Target, a ribbon-helix-helix domain-containing protein from Burkholderiales (possibly one domain of it): MCEIFIRANAQSYACESRSMRLHGVATSVRLESLFWRVLEDIAARDGMRVAQLIERLYDELVEYRGEAANFTSFLRVCCLRYQMLRADGRISADPGTRVRSLDAADVFEGLAEDLYDPRPLHAAA

Starting antibody Fv, with heavy (HC) and light (LC) chains each numbered sequentially: VH: QVQLQQWGAGLLKPSETLSLTCGVYGESYDRFILSWVRQPPGKRLEWIGEISFLEEEYYHPSLKSRVTISLDMSKNQFSLNLTSVTAADTAVYFCARGRLGPDIRVGPWGQGTLVTVSS VL: DIQMTQSPSFVSASVGDRVTITCRASQGIGKHLAWYQQKPGKAPKLVIYAASRLQSGVPSRFSGSGSGTEFTLTISSLQPEDFATYYCQHDLWDISFGQGTKLEIK

Predicted structure:
Amino acid sequence: MCEIFIRANAQSYACESRSMRLHGVATSVRLESLFWRVLEDIAARDGMRVAQLIERLYDELVEYRGEAANFTSFLRVCCLRYQMLRADGRISADPGTRVRSLDAADVFEGLAEDLYDPRPLHAAA
Amino acid sequence: QVQLQQWGAGLLKPSETLSLTCGVYGESYDRFILSWVRQPPGKRLEWIGEISFLEEEYYHPSLKSRVTISLDMSKNQFSLNLTSVTAADTAVYFCARGRLGPDIRVGPWGQGTLVTVSS
Amino acid sequence: DIQMTQSPSFVSASVGDRVTITCRASQGIGKHLAWYQQKPGKAPKLVIYAASRLQSGVPSRFSGSGSGTEFTLTISSLQPEDFATYYCQHDLWDISFGQGTKLEIK
Repeated sequence: MCEIFIRANAQSYACESRSMRLHGVATSVRLESLFWRVLEDIAARDGMRVAQLIERLYDELVEYRGEAANFTSFLRVCCLRYQMLRADGRISADPGTRVRSLDAADVFEGLAEDLYDPRPLHAAA
Repeated sequence: QVQLQQWGAGLLKPSETLSLTCGVYGESYDRFILSWVRQPPGKRLEWIGEISFLEEEYYHPSLKSRVTISLDMSKNQFSLNLTSVTAADTAVYFCARGRLGPDIRVGPWGQGTLVTVSS
Repeated sequence: DIQMTQSPSFVSASVGDRVTITCRASQGIGKHLAWYQQKPGKAPKLVIYAASRLQSGVPSRFSGSGSGTEFTLTISSLQPEDFATYYCQHDLWDISFGQGTKLEIK
């Protein structure tokens, strides 16, 4: 029953720690390798290196929530949400489509409201 | 094949602004990064910063306050401005093109420009 | 910041020799390492990316291996055009270069 799970390459769930600067503070982020690969895919799709993406997400999360509590967990959730939205066809499989250019209201249309916060990020028109 | 050619003034006095331009010629690529790297005489390569095909800028923290990289898509050119130069900024400056992704493959490079900051 | 340390700093070898150059990262970088060749007065040229993948147009006598903190570049049978300085680079989340290894004719 679990063969498709237990035959996973062990390296895919090995943890990797990466030191990077978030607002000049040396910060260690520890994630499983598969999550790093998803973050790198998102970053490249949006014209960034993974460190830029993580710094941007940190800033946007603090701006939206007032803090970046559980940031590593937040990153894992971002990876899963990205893949779920792609699987549902709400994010194009075409790597040429920028994730940041997507209209959140359109992407979340019809999803259960317990899956997203309806308050928009305050963006310029 | 993509080719890079660079130009700009190579002799500066302290406190002046270093200004270099790099032209990108040949086949169009998607998801590119355009970067500046320098090499002080007899020393290792030092990454300065980059600008992506979506104009996302990324700079080395030690230079961020003095450096600006700009992209002109209409001319297929990108530039480096480094303000308030000192003798420590004397180096050969290279522009380079890479491809964003999990494995960034940098190349081709420009021919290099020796920039000397007089004492 | 991630520090990249190469060894040896200098290699003297003959045409046809097998040469191995080592690069050590101060923390784990997975396979996110590139190798560059630079000849005097020239821009660097990419040889190996992703620790072990050969760049298009680079002769198959070049190979790379390693992951984590230890990496090697191997040239299986030196040719006259291979005498140059070689740099390793971490190229993903903290861009840093090794100090270089100069490969000279014996």

All structures and binding effects here are inferred by computation rather than observed.

## Round 1: LC 32 and 91

LC His32 grazes target Arg18 and Glu40, and the backbone of LC Asp91 hydrogen-bonds to target Arg49. Tighter or looser binding after swapping His32 to Tyr and Asp91 to Glu?

Prediction: Much looser, with no reliable pose. The larger side chains may crowd the interface. The starting design remains the parent sequence, meaning the best so far, on which each round builds.

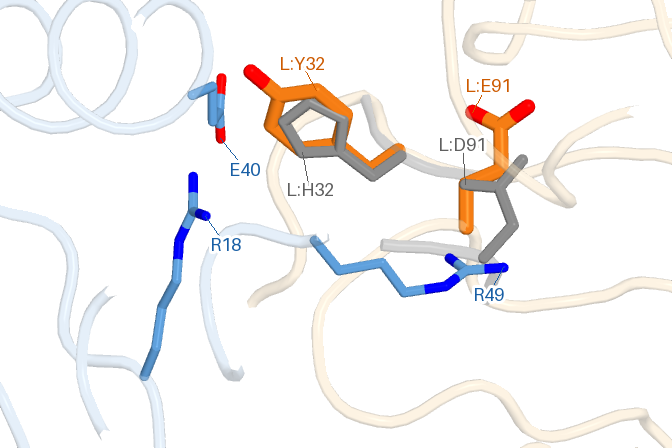
LC His32 to Tyr and Asp91 to Glu on the parent pose, with old side chains gray, new ones orange, and target Arg18, Glu40 and Arg49 blue. In every panel, a dashed line is a polar contact in that particular model; some don't hold up in repeat predictions, and the text doesn't count them.

## Round 2: HC 54 and 100, LC 93

HC Leu54 rests on target Asp46, Gly47 and Arg98, HC Leu100 on target Ala44, Gly47 and Met48, and LC Trp93 on target Arg18. Does swapping Leu54 to Tyr, Leu100 to His and Trp93 to Glu weaken or strengthen the grip?

Prediction: Weakens it greatly, leaving no dependable placement. Polar replacements for Leu100 and Trp93 may sacrifice useful packing. The parent sequence stays.

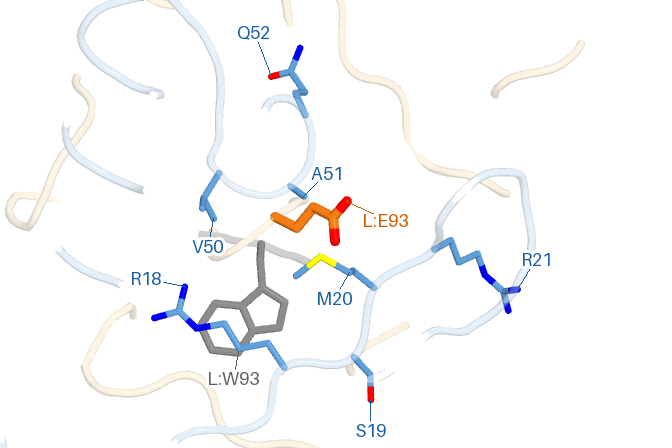
LC Trp93 to Glu on the parent pose, near target Arg18, Ser19 and Arg21.

## Round 3: LC 31 and 91

LC Lys31 has no steady contact, while LC Asp91 holds target Arg49 through its backbone. How does a variant with both swapped to Asn compare with the parent sequence in affinity?

Prediction: It outperforms the parent sequence and replaces it. Asn91 keeps the backbone bond and adds a hydrogen bond to Arg49, perhaps because its amide fits where the longer Glu may not. Asn31 makes no steady contact, though shedding a positive charge could help against this arginine-rich surface.

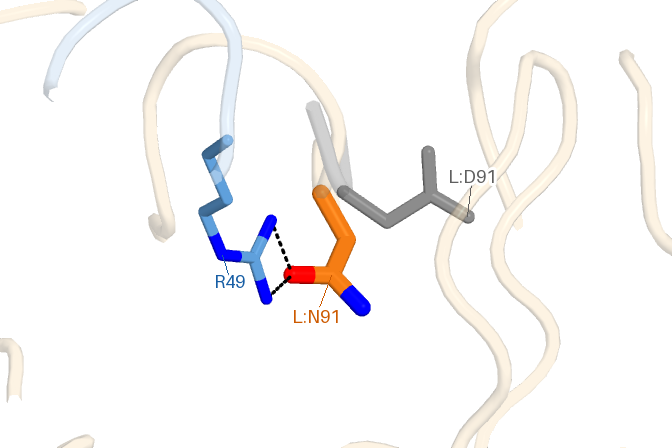
LC Asp91 to Asn beside target Arg49.

## Round 4: HC 33 and 50

HC Ile33 brushes target Arg49, while HC Glu50 packs against it and forms a salt bridge. Tighter or looser after Ile33 to Gln and Glu50 to Ile?

Prediction: Far looser, with no settled pose, so neither swap is kept. Isoleucine cannot balance arginine's charge, making the lost bridge a likely cause.

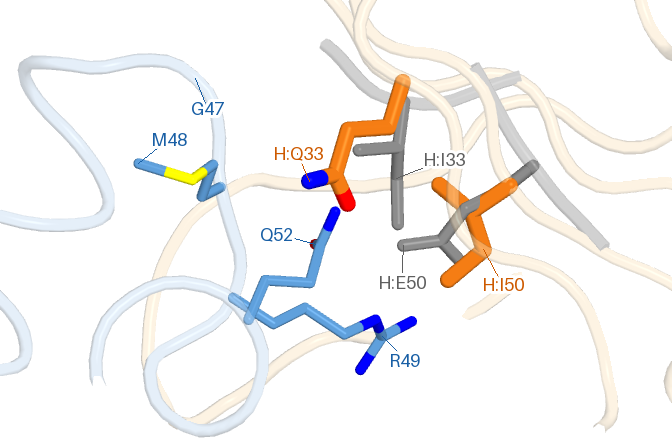
HC Glu50 to Ile and Ile33 to Gln on the parent pose, near target Arg49.

## Round 5: HC 52 and 54, LC 95

HC Ser52 hydrogen-bonds to the backbone of target Gly47, HC Leu54 covers target Asp46, Gly47 and Arg98, and LC Ile95 leans on target Arg49. Do Ser52 to Asn, Leu54 to Asn and Ile95 to Leu weaken or strengthen the grip?

Prediction: They weaken it sharply, and no convincing pose emerges. A small polar residue at 54 may cover the target loops poorly. The parent sequence stands.

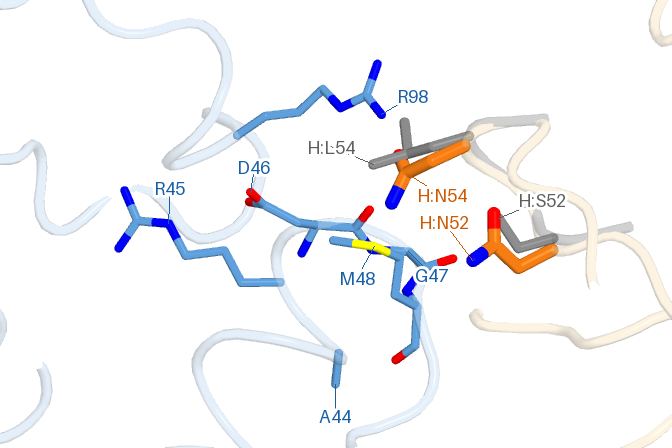
HC Leu54 to Asn and Ser52 to Asn on the parent pose, near target Asp46, Gly47 and Arg98.

## Round 6: HC 50 and 56

HC Glu50 pairs with target Arg49, and HC Glu56 with target Arg56, Arg98 and Arg100. How does the variant with Glu50 to Gln and Glu56 to Asp compare in affinity?

Prediction: It falls far short, lacks a reliable pose and is dropped. Gln loses the charge and Asp shortens the reach, and either could disrupt the salt bridges.

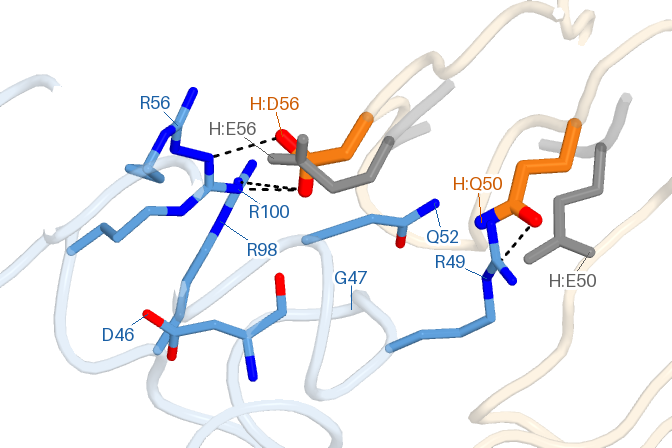
HC Glu56 to Asp and Glu50 to Gln among target Arg49, Arg56, Arg98 and Arg100.

## Round 7: HC 54 and 58, LC 32

HC Leu54 lies against target Asp46, Gly47 and Arg98, HC Tyr58 against target Arg49 and Gln52, and LC His32 has no steady partner. Tighter or looser after Leu54 to Tyr, Tyr58 to Gln and His32 to Leu?

Prediction: Tighter, giving a new parent sequence. Tyr54 keeps the packing and hydrogen-bonds to the backbone of target Gly96. Gln58 retains Gln52, and Leu32 settles against target Arg18, plausibly along its aliphatic stem. Elsewhere, HC Arg31 and Asp103 gain salt bridges to target Asp41 and Arg37, while HC Glu57 loses its bond to Gln52. No swap earns sole credit, but Tyr54 now looks an unlikely culprit in round 2.

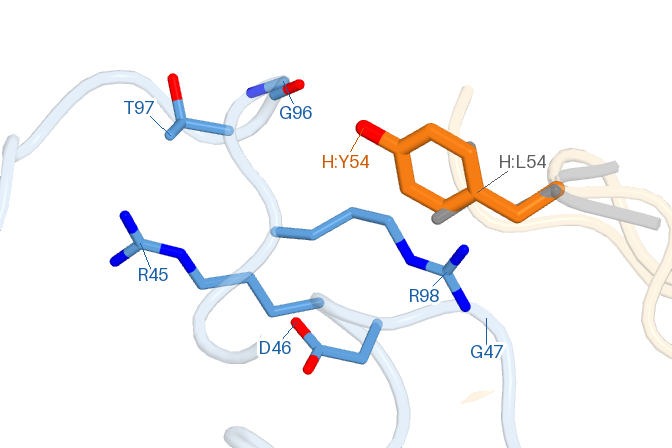
HC Leu54 to Tyr near target Asp46, Gly47, Gly96 and Arg98.

## Round 8: HC 31, 33 and 52

HC Arg31 bridges to target Asp41 and packs against target Ala44 and Arg45. HC Ile33 skims target Arg49, and HC Ser52 bonds to target Gly47. Do Arg31 to Lys, Ile33 to Leu and Ser52 to Phe weaken or strengthen the grip?

Prediction: They weaken it severely, with no trustworthy pose, and are discarded. Phe lacks a hydrogen-bonding side chain and may be too bulky so near the target backbone.

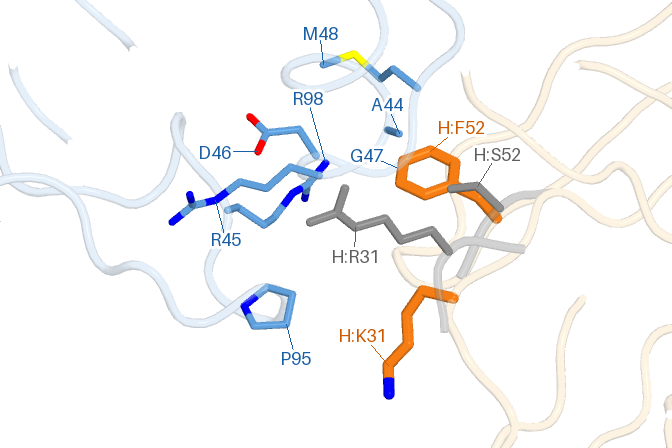
HC Arg31 to Lys and Ser52 to Phe on the parent pose, near target Ala44, Arg45 and Gly47.

## Round 9: HC 56 and 101, LC 31

HC Glu56 touches target Met48 and bridges to target Arg56 and Arg98. HC Gly101 grazes target Glu40 and Ala44, and LC Asn31 grazes target Glu16 and Arg18. How does the variant with Glu56 to Trp, Gly101 to Glu and Asn31 to Lys compare in affinity?

Prediction: It falls well below the parent sequence, which stays. No firm pose emerges. Trp cannot form salt bridges, and Glu101 may repel Glu40.

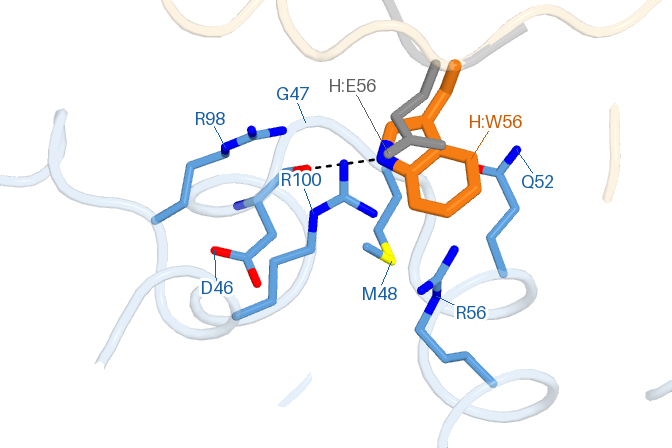
HC Glu56 to Trp near target Met48, Arg56 and Arg98.

## Round 10: HC 54 and 100, LC 28

HC Tyr54 bonds to target Gly96, HC Leu100 covers target Ala44 and Gly47 through Arg49, and LC Gly28 pairs backbone to backbone with target Ser19. Tighter or looser after Tyr54 to Ile, Leu100 to Ile and Gly28 to Leu?

Prediction: Much looser, without a credible pose, so nothing carries forward. Ile54 lacks tyrosine's hydroxyl, and a side chain at 28 may disturb the backbone pairing.

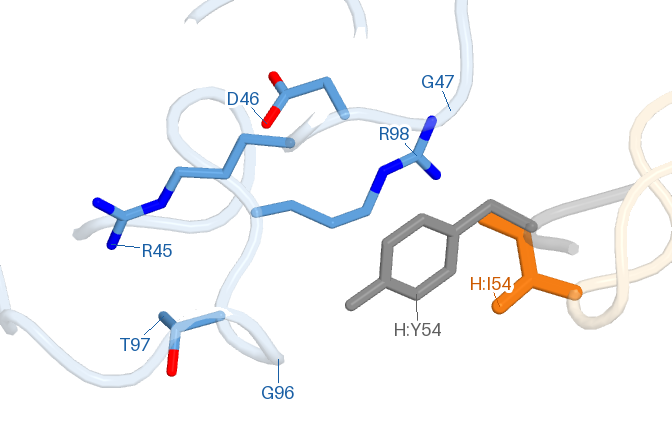
HC Tyr54 to Ile on the parent pose, near target Asp46, Gly96 and Arg98.

## Round 11: HC 52, LC 95

HC Ser52 bonds to target Gly47, and LC Ile95 lightly touches target Arg49. Do Ser52 to Asn and Ile95 to Leu weaken or strengthen the grip?

Prediction: They strengthen it, and both enter the parent sequence. Their contacts are unchanged and do not explain the gain. Elsewhere, HC Tyr54 and LC Asn31 gain hydrogen bonds to target Arg45 and Arg18, while HC Glu56 loses target Met48 and Arg56. This casts suspicion on Asn54 in round 5, although the parent sequence differed then.

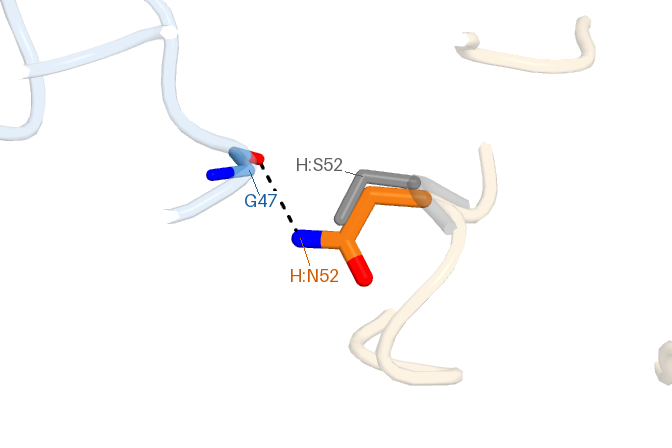
HC Ser52 to Asn beside target Gly47.

## Round 12: HC 50 and 58, LC 32

HC Glu50 bridges to target Arg49, HC Gln58 skims target Arg49 and Gln52, and LC Leu32 rests on target Arg18. How does the variant with Glu50 to Thr, Gln58 to Ser and Leu32 to Gln compare in affinity?

Prediction: It trails far behind, has no reliable pose and is set aside. Ile, Gln and Thr at 50 all accompany large losses, suggesting that the charge matters, though none is tested alone.

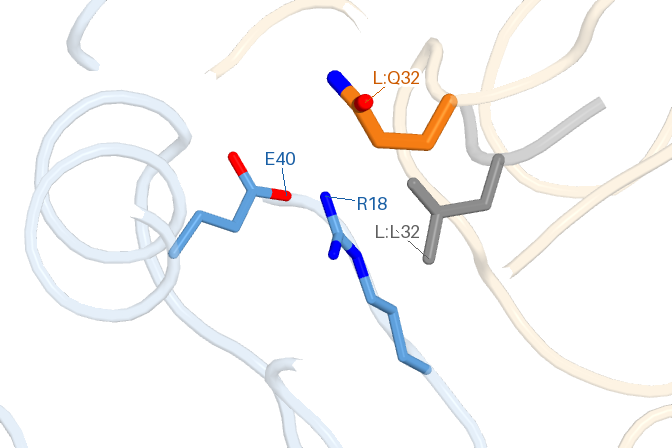
LC Leu32 to Gln on the parent pose, near target Arg18 and Glu40.

## Round 13: HC 53 and 102, LC 31

HC Phe53 lies on target Gly47, HC Pro102 on target Arg37, Glu40 and Asp41, and LC Asn31 bonds to target Arg18. Tighter or looser after Phe53 to Tyr, Pro102 to Thr and Asn31 to Leu?

Prediction: Far looser, so the parent sequence holds. Tyr53 has no steady contact, Thr102 keeps only Arg37, and Leu31 trades its hydrogen bond for packing on target Glu16. HC Asp103 also loses its bridge to Arg37, perhaps because proline helps shape that loop.

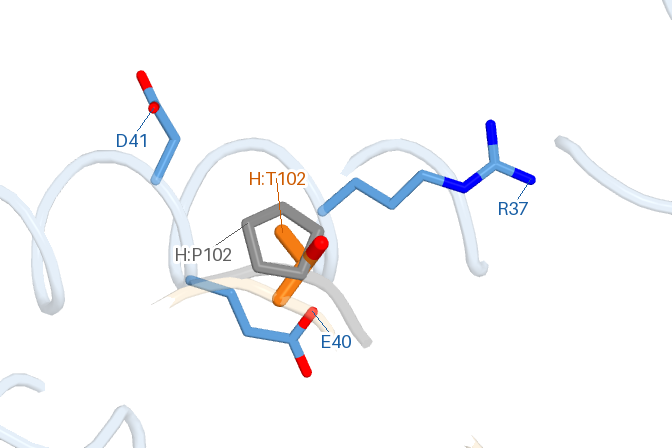
HC Pro102 to Thr near target Arg37, Glu40 and Asp41.

## Round 14: HC 52 and 107, LC 94

HC Asn52 bonds to target Gly47, HC Gly107 has no steady contact, and LC Asp94 brushes target Arg49. Do Asn52 to Ser, Gly107 to Asp and Asp94 to Asn weaken or strengthen the grip?

Prediction: They strengthen it, yielding a new parent sequence. Contacts at these positions stay the same, leaving the cause unclear. HC Glu56 regains target Met48 and Arg56 but loses target Arg100, and HC Tyr54 releases the backbone of target Arg45.

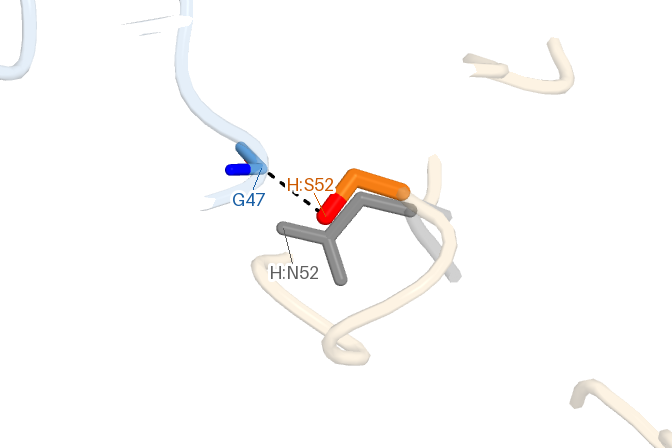
HC Asn52 to Ser beside target Gly47.

## Round 15: HC 31 and 100

HC Arg31 bridges to target Asp41 and lies along target Ala44 and Arg45. HC Leu100 covers target Ala44 and Gly47 through Arg49. How does the variant with Arg31 to Tyr and Leu100 to Phe compare in affinity?

Prediction: It falls short and is not kept. Tyr31 gives up the salt bridge while gaining packing and a hydrogen bond at target Pro95. Phe100 keeps leucine's partners, but HC Ser52 loses target Gly47, possibly displaced by the added bulk.

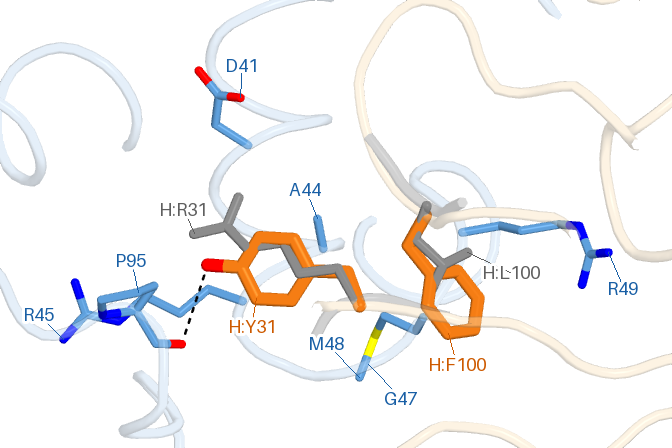
HC Leu100 to Phe and Arg31 to Tyr near target Asp41, Ala44, Gly47 and Pro95.

## Round 16: HC 54, LC 31 and 94

HC Tyr54 packs against target Asp46 and Arg98 and bonds to target Gly96. LC Asn31 grazes target Glu16 and Arg18, and LC Asn94 grazes target Arg49. Tighter or looser after Tyr54 to Leu, Asn31 to Lys and Asn94 to Asp?

Prediction: Much looser, with no dependable pose, so the parent sequence stays. All three swaps restore starting residues. Leu cannot make the Gly96 bond, and Lys may repel Arg18.

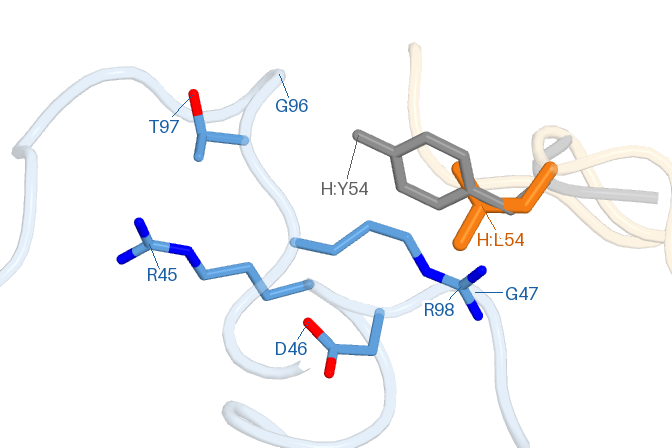
HC Tyr54 to Leu on the parent pose, near target Asp46, Gly96 and Arg98.

## What the target wants

The best design comes from round 14 and is predicted to bind far better than the start, with a confidently modelled interface: VH: QVQLQQWGAGLLKPSETLSLTCGVYGESYDRFILSWVRQPPGKRLEWIGEISFYEEEQYHPSLKSRVTISLDMSKNQFSLNLTSVTAADTAVYFCARGRLGPDIRVDPWGQGTLVTVSS VL: DIQMTQSPSFVSASVGDRVTITCRASQGIGNLLAWYQQKPGKAPKLVIYAASRLQSGVPSRFSGSGSGTEFTLTISSLQPEDFATYYCQHNLWNLSFGQGTKLEIK

It carries HC Tyr54, Gln58 and Asp107, and LC Asn31, Leu32, Asn91, Asn94 and Leu95.

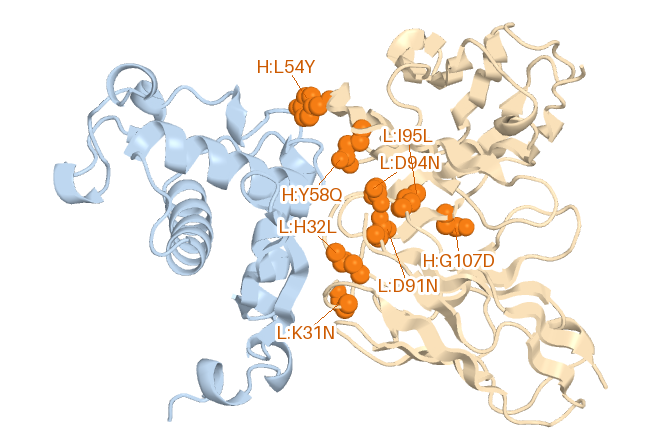
The final complex, with the target pale blue, the binder pale orange and side chains that differ from the start as orange spheres.

Because the swaps come in groups, preferences at single positions remain inferences. The predictions favor matched charges: HC Glu50 for target Arg49, HC Glu56 for target Arg56 and Arg98, HC Asp103 for target Arg37, and HC Arg31 for target Asp41.

Around target Gly47, they favor a small hydrogen-bonding Ser or Asn at HC 52, with nonpolar packing from HC Phe53 and Leu100. HC Tyr54 adds a bond to target Gly96, and HC Pro102 fits against the target helix. LC Asn91 offers an amide to target Arg49, while LC Leu32, Gly28, Gly30 and Trp93 engage the target strand from Ser17 to Arg21.

The predictions argue against neutralizing HC Glu50, shortening or replacing HC Glu56, putting a bulky ring at HC 52, exchanging HC Leu100 or Pro102, and returning lysine to LC 31.